Interviewer: How does a small helical binder grip a site that mixes long, positively charged arginines with polar side chains, exposed loop backbone and a few hydrophobic groups? The target is a LysR family transcriptional regulator from Pseudomonadota, possibly just one domain of it.

The target sequence is FDSAALDCLAALADELGFERAALRLAITQSAVSQRMRALEAQVGQPLVVRSRPLRLTEAGKVLLRFARQMQALQVDVARVLGERVAP

The 67-residue starting minibinder is SSAEELAKEIKENKVMKQQVAVSYPEAKSEDEVVEDMVDDYADELPTEEDKEIVRSAIREVIEELKQ

In silico complex, binder last:
């Protein structure tokens, strides 16, 4: 799975809306949608329900747990290496 | 064109049709689903003509669900 696409899923789950998720990620709403469409194609089923508020399908919830773990791992690596580089 | 390819995918792709199927019952109206999905494809749909092509495809999938 692409990490940028997993970040989109996590942002959608937090923001409960494509526009708000796009703003948080500093990308366009269409870029969020494109990445989500790629994830859904890879999984073979929808990950979000376009309800108001937006919610995840069961497949979306499973992939979100993975996305959260990937984000945590990335933060740990960045913290260790960033402490050596940043003033 | 990208709009025509996307419209074909929406009408024929199992996952994209399922996206409409899971979202439509949760919406207040058909137009709500149509516009939400069109907004999600905005980078691929630069003109109103392109958007209307995709709207028509989404509406066709919704009509299939009603039957």
């Amino acid at each position: 799975f692409d990490s940028a696409a997993l970040d989109c899923l996590a942002a959608l789950a937090d923001e409960l809306g494509f526009e708000r998720a796009a703003l948080r990620l500093a990308i366009t709403q269409s870029a969020v949608s494109q990445r989500m469409r790629a994830l859904e194609a890879q999984v073979g089923q929808p990950l979000v329900v376009r309800s108001r508020p937006l919610r995840l399908t069961e497949a979306g919830k499973v992939l979100l747990r993975f996305a959260r773990q990937m984000q945590a791992l990335q933060v740990d690596v960045a913290r260790v290496l960033g402490e050596r580089v940043a003033p | 064109s990208s709009a025509e390819e996307l419209a074909k995918e929406i009408k024929e792709n199992k996952v994209m049709k399922q996206q409409v199927a899971v979202s439509y019952p949760e919406a207040k109206s058909e137009d709500e689903v149509v516009e939400d999905m069109v907004d999600d494809y905005a980078d691929e749909l630069p003109t109103e003509e392109d958007k209307e092509i995709v709207r028509s495809a989404i509406r066709e999938v919704i009509e299939e669900l009603k039957q």

Designer: Its second helix lies mainly along the target loop from Gly44 to Arg55. Its third helix presents acidic residues to target Arg37, Arg50 and Arg52 and to the polar stretch from Thr28 to Gln34. All structures and binding effects here come from computation, not experiment. Each mutant is compared with the template, the best design so far, beginning with this one.

Interviewer: Binder Glu32, in the third helix, packs against target Arg52 and forms a salt bridge with it. What does E32D do?

Designer: It ranks about the same, so the template stays. The shorter aspartate has no steady contact with the target, and binder Ala42 loses its backbone hydrogen bond to target Ser30. This salt bridge appears dispensable.

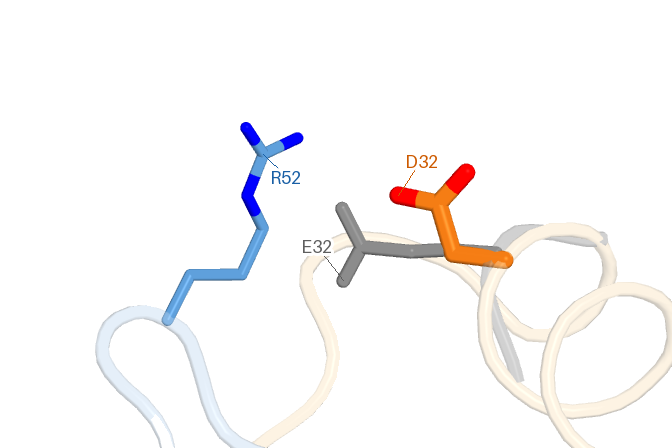
E32D near target Arg52, with the old side chain in gray, the new one in orange and target residues in blue. In every panel, a dashed line is a polar contact in that particular model; the text goes by what most predictions agree on, which may be fewer bonds.

Interviewer: Further along that helix, Asp39 only grazes target Gln29 and Ser30. What about D39A?

Designer: Predicted affinity is essentially unchanged, and Asp39 is kept. Alanine still brushes Gln29, while binder Glu44 loses a hydrogen bond to target Gln34. The carboxylate at 39 probably contributes little.

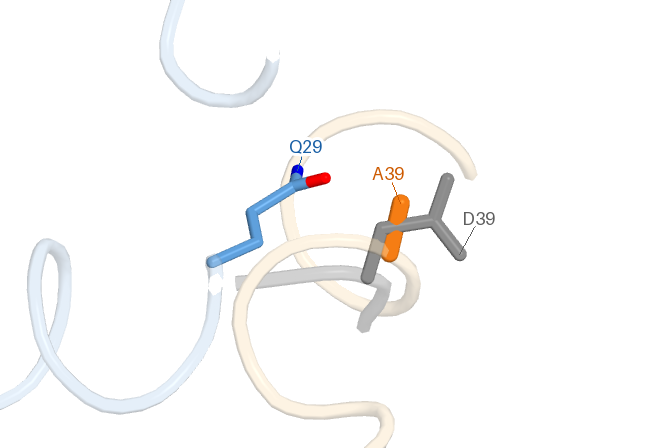
D39A beside target Gln29.

Interviewer: In the second helix, Val22 rests on target Pro46 and Val49. How does V22E fare?

Designer: About level with the template, which stands. Glutamate only skims those residues and Thr57. Binder Val15 and Gln19 pick up packing on Pro46, which may compensate, although the third helix sheds some contacts.

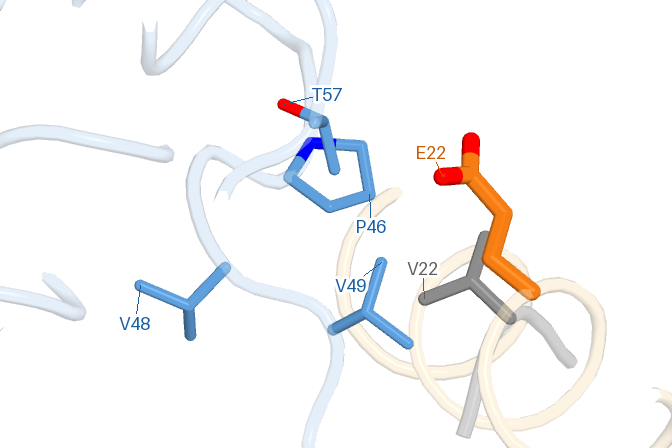
V22E with target Pro46, Val48, Val49 and Thr57.

Interviewer: Asp43, in the third helix, hydrogen bonds to target Thr28 and, through its backbone, to Ser30, against which it also packs. What happens with D43H?

Designer: The ranking hardly moves, and aspartate stays. Histidine packs on target Gln29 instead. Other contacts shift too, with binder Glu9 gaining a salt bridge to target Arg37 and Glu32 losing its own to Arg52. The gains and losses may cancel.

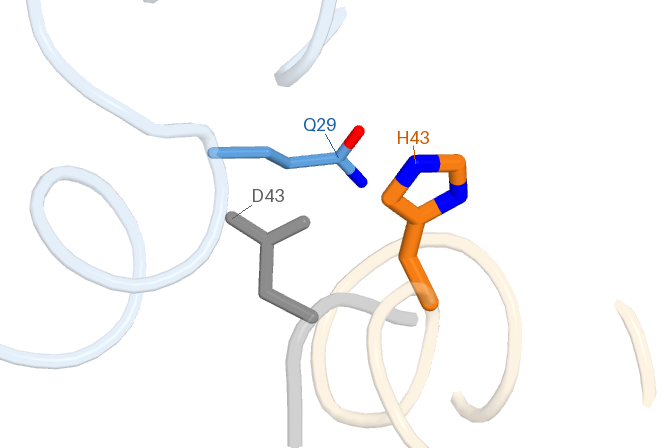
D43H near target Gln29, with the old binder laid onto the new pose.

Interviewer: Gln18, in the second helix, packs on target Pro46. And Q18N?

Designer: It ranks worse and is dropped. No reliable pose emerges, so its contacts cannot be described. Asparagine is one methylene shorter and less comfortable in a helix, and either difference could matter.

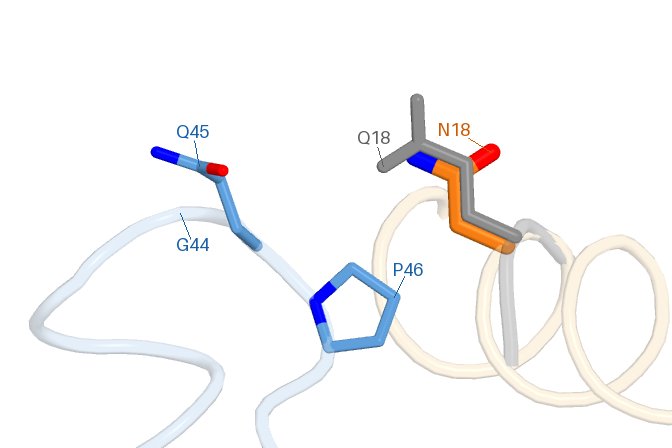
Q18N with target Gly44, Gln45 and Pro46.

Interviewer: Asp36, in the third helix, forms a salt bridge with target Arg52. What comes of D36W?

Designer: Predicted affinity rises sharply, and this mutant becomes the template. Tryptophan packs on target Ser51 and Arg52, and its backbone hydrogen bonds to Arg52. Binder Val15, Gln19 and Asp39 gain contacts as well, while a few others disappear, including the Glu32 salt bridge. An arginine offers a hydrocarbon stem and a flat guanidinium group as well as a charge, and a broad indole ring probably uses that surface better than aspartate can.

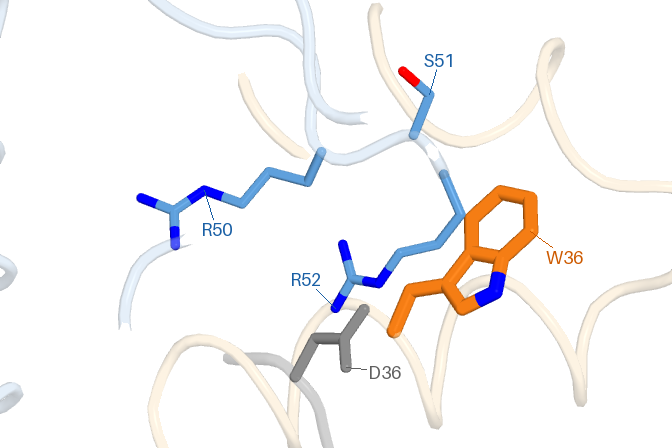
D36W against target Arg50, Ser51 and Arg52.

Interviewer: With Trp36 now lying on target Ser51 and Arg52, what does W36Q do?

Designer: It ranks far worse, so tryptophan remains. Glutamine makes only glancing contact with target Arg50 and Arg52. Binder Glu32 recovers its salt bridge to Arg52, but Asp40 loses its own, and the hold on target Gln29 loosens. This supports the idea that the large ring matters, since simply removing the charge at 36 does not reproduce the gain.

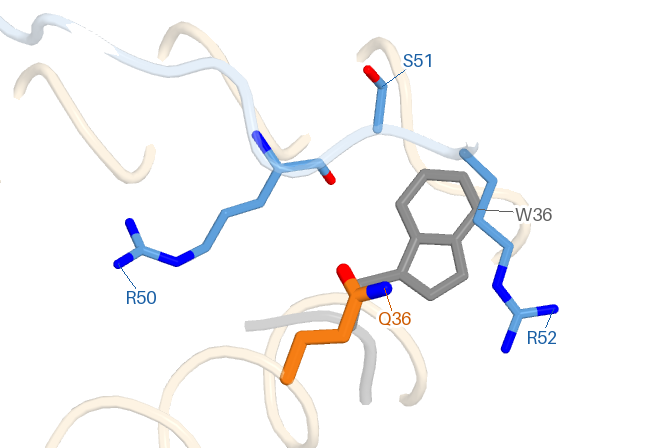
W36Q with target Arg50, Ser51 and Arg52.

Interviewer: In the template, third-helix Glu44 packs on target Ser30, hydrogen bonds to Ser33 and pairs with Arg37. How about E44D?

Designer: There is no real change in rank, and glutamate is retained. Aspartate packs on Ser30 and hydrogen bonds to it, but gives up Ser33 and Arg37. The nearer polar partner seems an adequate replacement.

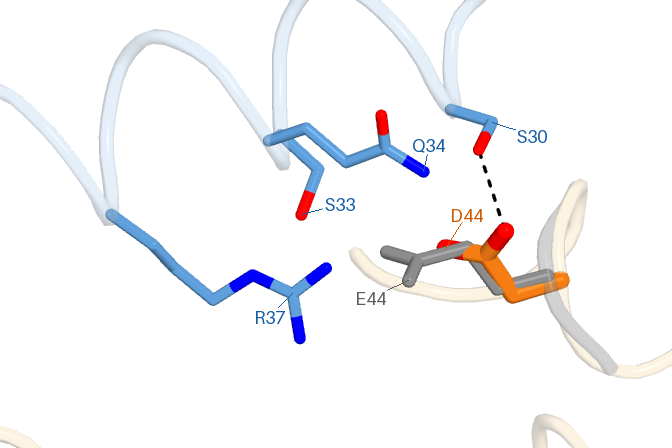
E44D among target Ser30, Ser33, Gln34 and Arg37.

Interviewer: Gln19, in the second helix, hydrogen bonds to target Glu40 and packs on Arg50. What is the result of Q19Y?

Designer: A steep fall in predicted affinity, so the template holds. The mutant has no dependable pose. A plausible explanation is that the bulky, rigid ring cannot fit where the slender glutamine lies against the target loop.

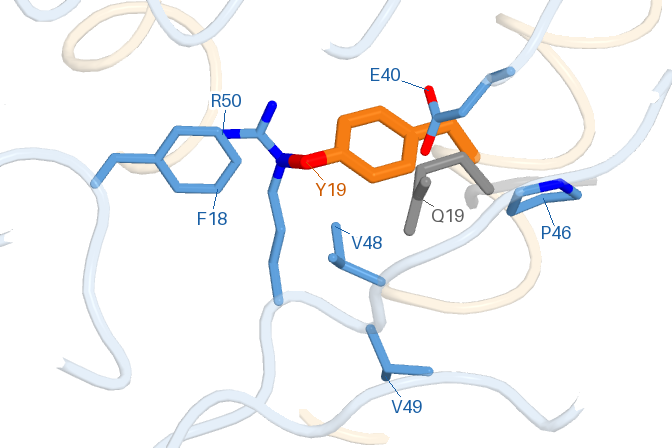
Q19Y with target Phe18, Glu40, Pro46, Val48, Val49 and Arg50.

Interviewer: A turn further on, Ser23 packs on target Arg50 and hydrogen bonds to its backbone. What about S23E?

Designer: That ranks far worse and is set aside. Glutamate packs on target Val49 and Arg50, but the backbone hydrogen bond is gone. Despite some new contacts elsewhere, binder Met16 comes off target Arg37 and Gln19 loses its bond to Glu40. The longer side chain may push the helix out of position, even though its charge looks suited to an arginine.

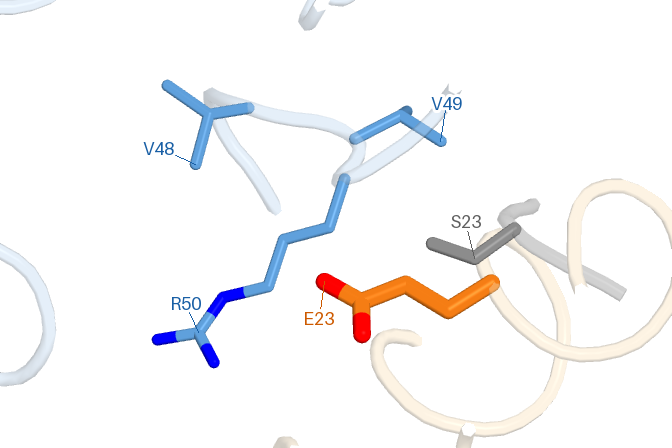
S23E beside target Val48, Val49 and Arg50.

Interviewer: Tyr41, in the third helix, now only brushes target Gln29, Ser33, Arg37 and Arg50. How does Y41M do?

Designer: It ranks better and becomes the template, joining Trp36. Methionine itself just grazes Gln29 and Ser33. Binder Asp43 changes how it hydrogen bonds to Gln29, and Val15 loses its packing on target Pro46. These contacts do not explain the gain, though a flexible side chain might let the helix settle more easily.

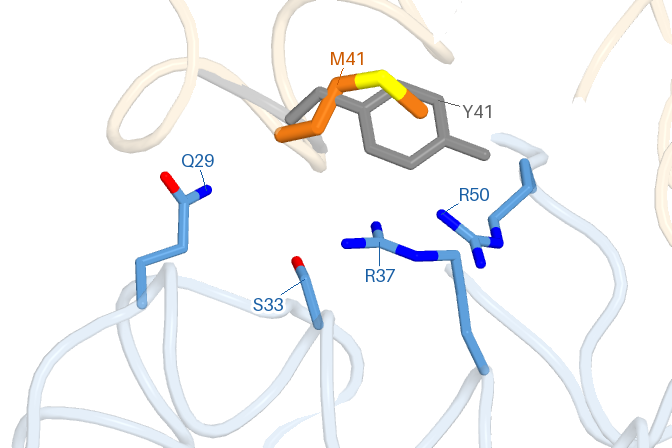
Y41M with target Gln29, Ser33, Arg37 and Arg50.

Interviewer: Ser23 still packs on target Arg50 and bonds to its backbone. What happens with S23N?

Designer: Predicted affinity falls a long way, and serine stays. Asparagine keeps both interactions, yet binder Glu26 loses its packing on target Val49 and Ser51, and Gln19 rearranges. The hydrogen bond alone is evidently not enough. Both replacements at 23 are larger than serine, which suggests that a small side chain lets the helix sit close to the loop.

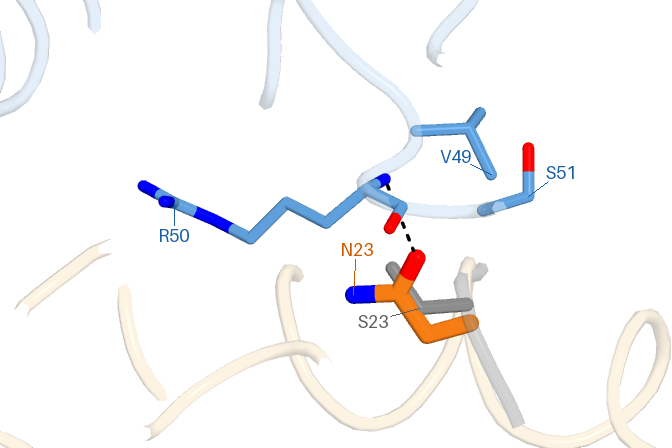
S23N with target Val49, Arg50 and Ser51.

Interviewer: Met16, in the second helix, packs on target Arg37. What does M16Q give?

Designer: A far worse ranking, so it is not carried forward. No trustworthy pose is predicted. Glutamine is similar in length but polar, so methionine's hydrophobic contact with the arginine stem may be what counts.

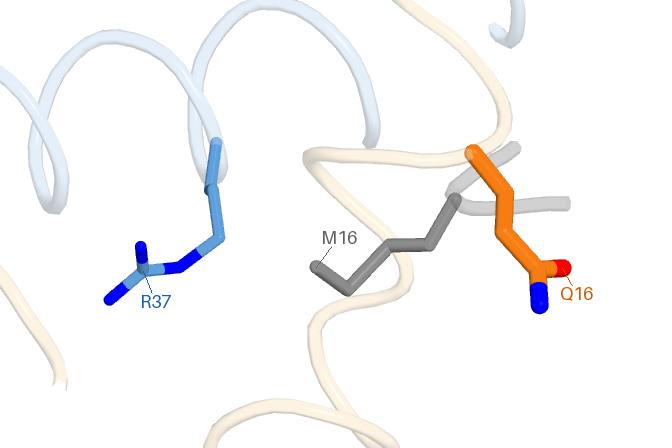
M16Q near target Arg37, with the mutant laid onto the template's pose.

Interviewer: In this template, Gln19 hydrogen bonds to target Glu40 and the Val48 backbone, and packs on Arg50. And Q19L?

Designer: The two rank about equally, and glutamine stays. Leucine cannot make those hydrogen bonds, but packs on target Pro46 and Arg50. Nonpolar contact apparently stands in for them, so tyrosine's trouble more likely comes from its size or shape than from lost polarity.

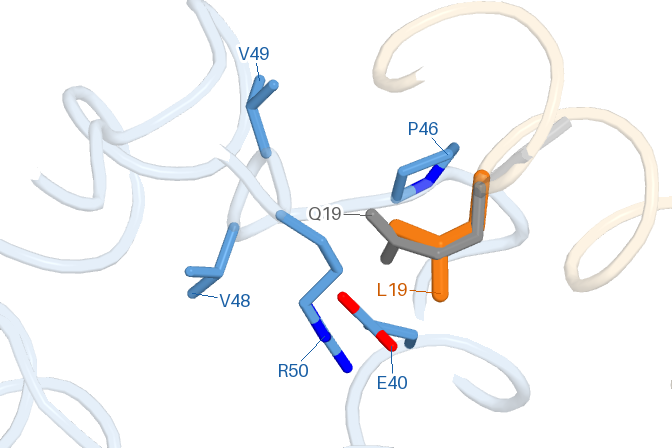
Q19L among target Glu40, Pro46, Val48, Val49 and Arg50.

Interviewer: Tyr24, in the second helix, has no steady contact with the target. What about Y24L?

Designer: Predicted affinity falls, so tyrosine is kept. Leucine makes no steady contact either. Binder Val15 regains target Pro46, but Ser23 loses its packing on Arg50 and Asp43 its backbone hydrogen bond to Gln29. The effect is presumably indirect, perhaps because the ring supports the binder's own fold.

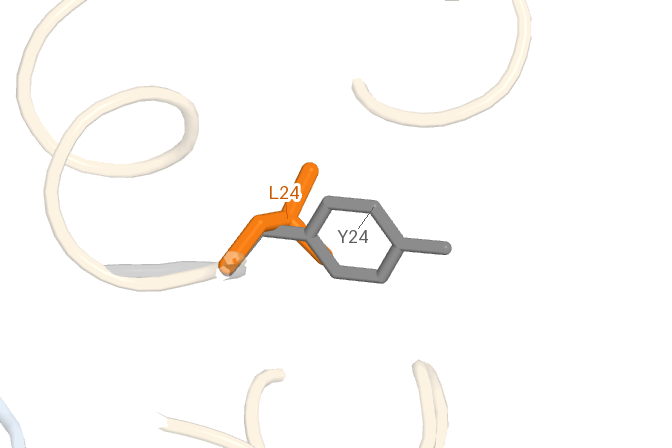
Y24L, with no target residue close enough to be drawn.

Interviewer: Take Gln19 again, with its bonds to target Glu40 and Val48 and its packing on Arg50. How does Q19M fare?

Designer: It makes little difference, and the template is unchanged. Methionine keeps only the packing on Arg50, while binder Met37 and Asp40 lose their contacts with that arginine. As with leucine, a medium-sized side chain seems to suffice without the hydrogen bonds.

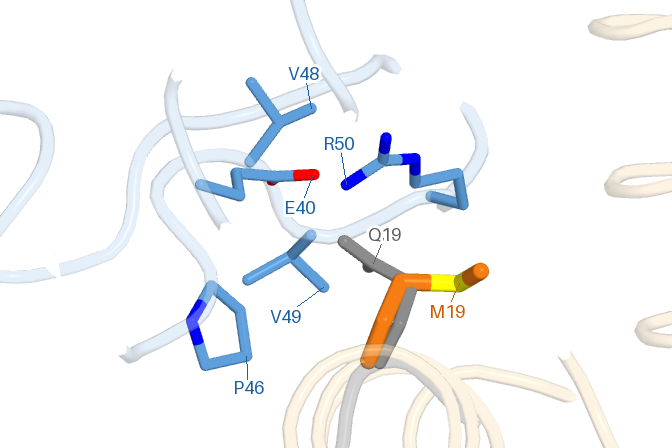
Q19M with target Glu40, Pro46, Val48, Val49 and Arg50.

Interviewer: Met16 remains against target Arg37. What does M16E do?

Designer: It ranks far worse, and methionine is retained. A salt bridge is conceivable, but no convincing pose emerges. Since both glutamine and glutamate fare badly, this position probably needs nonpolar packing, which an opposite charge does not replace.

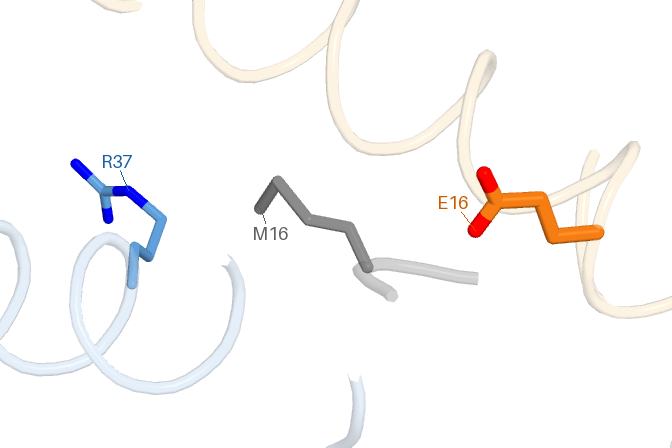
M16E near target Arg37, with the mutant laid onto the template's pose.

Interviewer: Asp39, in the third helix, now hydrogen bonds through its backbone to target Gln29. What about D39E?

Designer: Predicted affinity holds roughly steady, so aspartate stays. Glutamate keeps that bond and reaches target Arg52 for a salt bridge, and binder Asp43 gains a hydrogen bond to the Gln29 backbone. The extra ion pair may add little because binder Asp40 already engages that arginine.

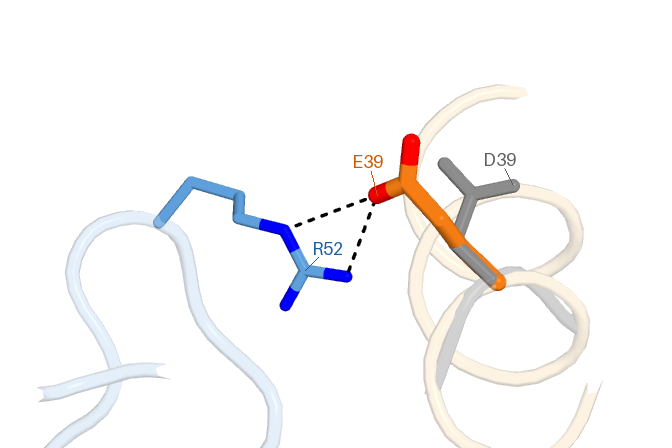
D39E beside target Arg52.

Interviewer: Which design comes out best overall?

Designer: The one carrying D36W/Y41M. It ranks far better than the start, and its interface is predicted with confidence.

Its sequence is SSAEELAKEIKENKVMKQQVAVSYPEAKSEDEVVEWMVDDMADELPTEEDKEIVRSAIREVIEELKQ

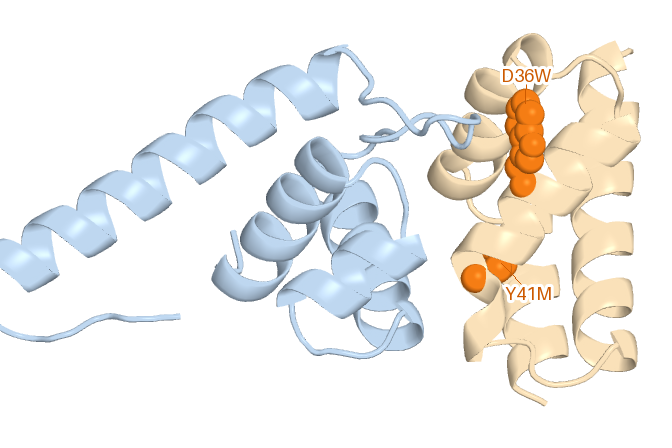
The final complex, with the target in pale blue, the binder in pale orange and the side chains changed by D36W/Y41M as orange spheres.

Interviewer: So what does this target want from a binder?

Designer: The predictions favor packing against its arginines and a close fit along its loop. That means a large aromatic side chain at binder position 36 on target Ser51 and Arg52, and methionine at 16 on Arg37. They favor a small serine at 23 against the Arg50 backbone, glutamine over asparagine at 18 beside Pro46, and a medium-sized residue at 19, polar or not. Methionine is preferred to tyrosine at 41, and tyrosine to leucine at 24, although neither position makes firm contact in the final design.

Around these, binder Glu26, Asp40 and Glu44 form modelled salt bridges, and Asp39 and Asp43 hold the target near Gln29. Binder Val15, Glu26 and Asp40 are well connected, but no mutant tests them. Positions 22, 32, 39, 43 and 44 tolerate the substitutions tried. The predictions argue against polar replacements at 16, larger side chains at 23, a bulky ring at 19 and giving up the ring at 36. They also give no reason to add an acid merely because an arginine is nearby.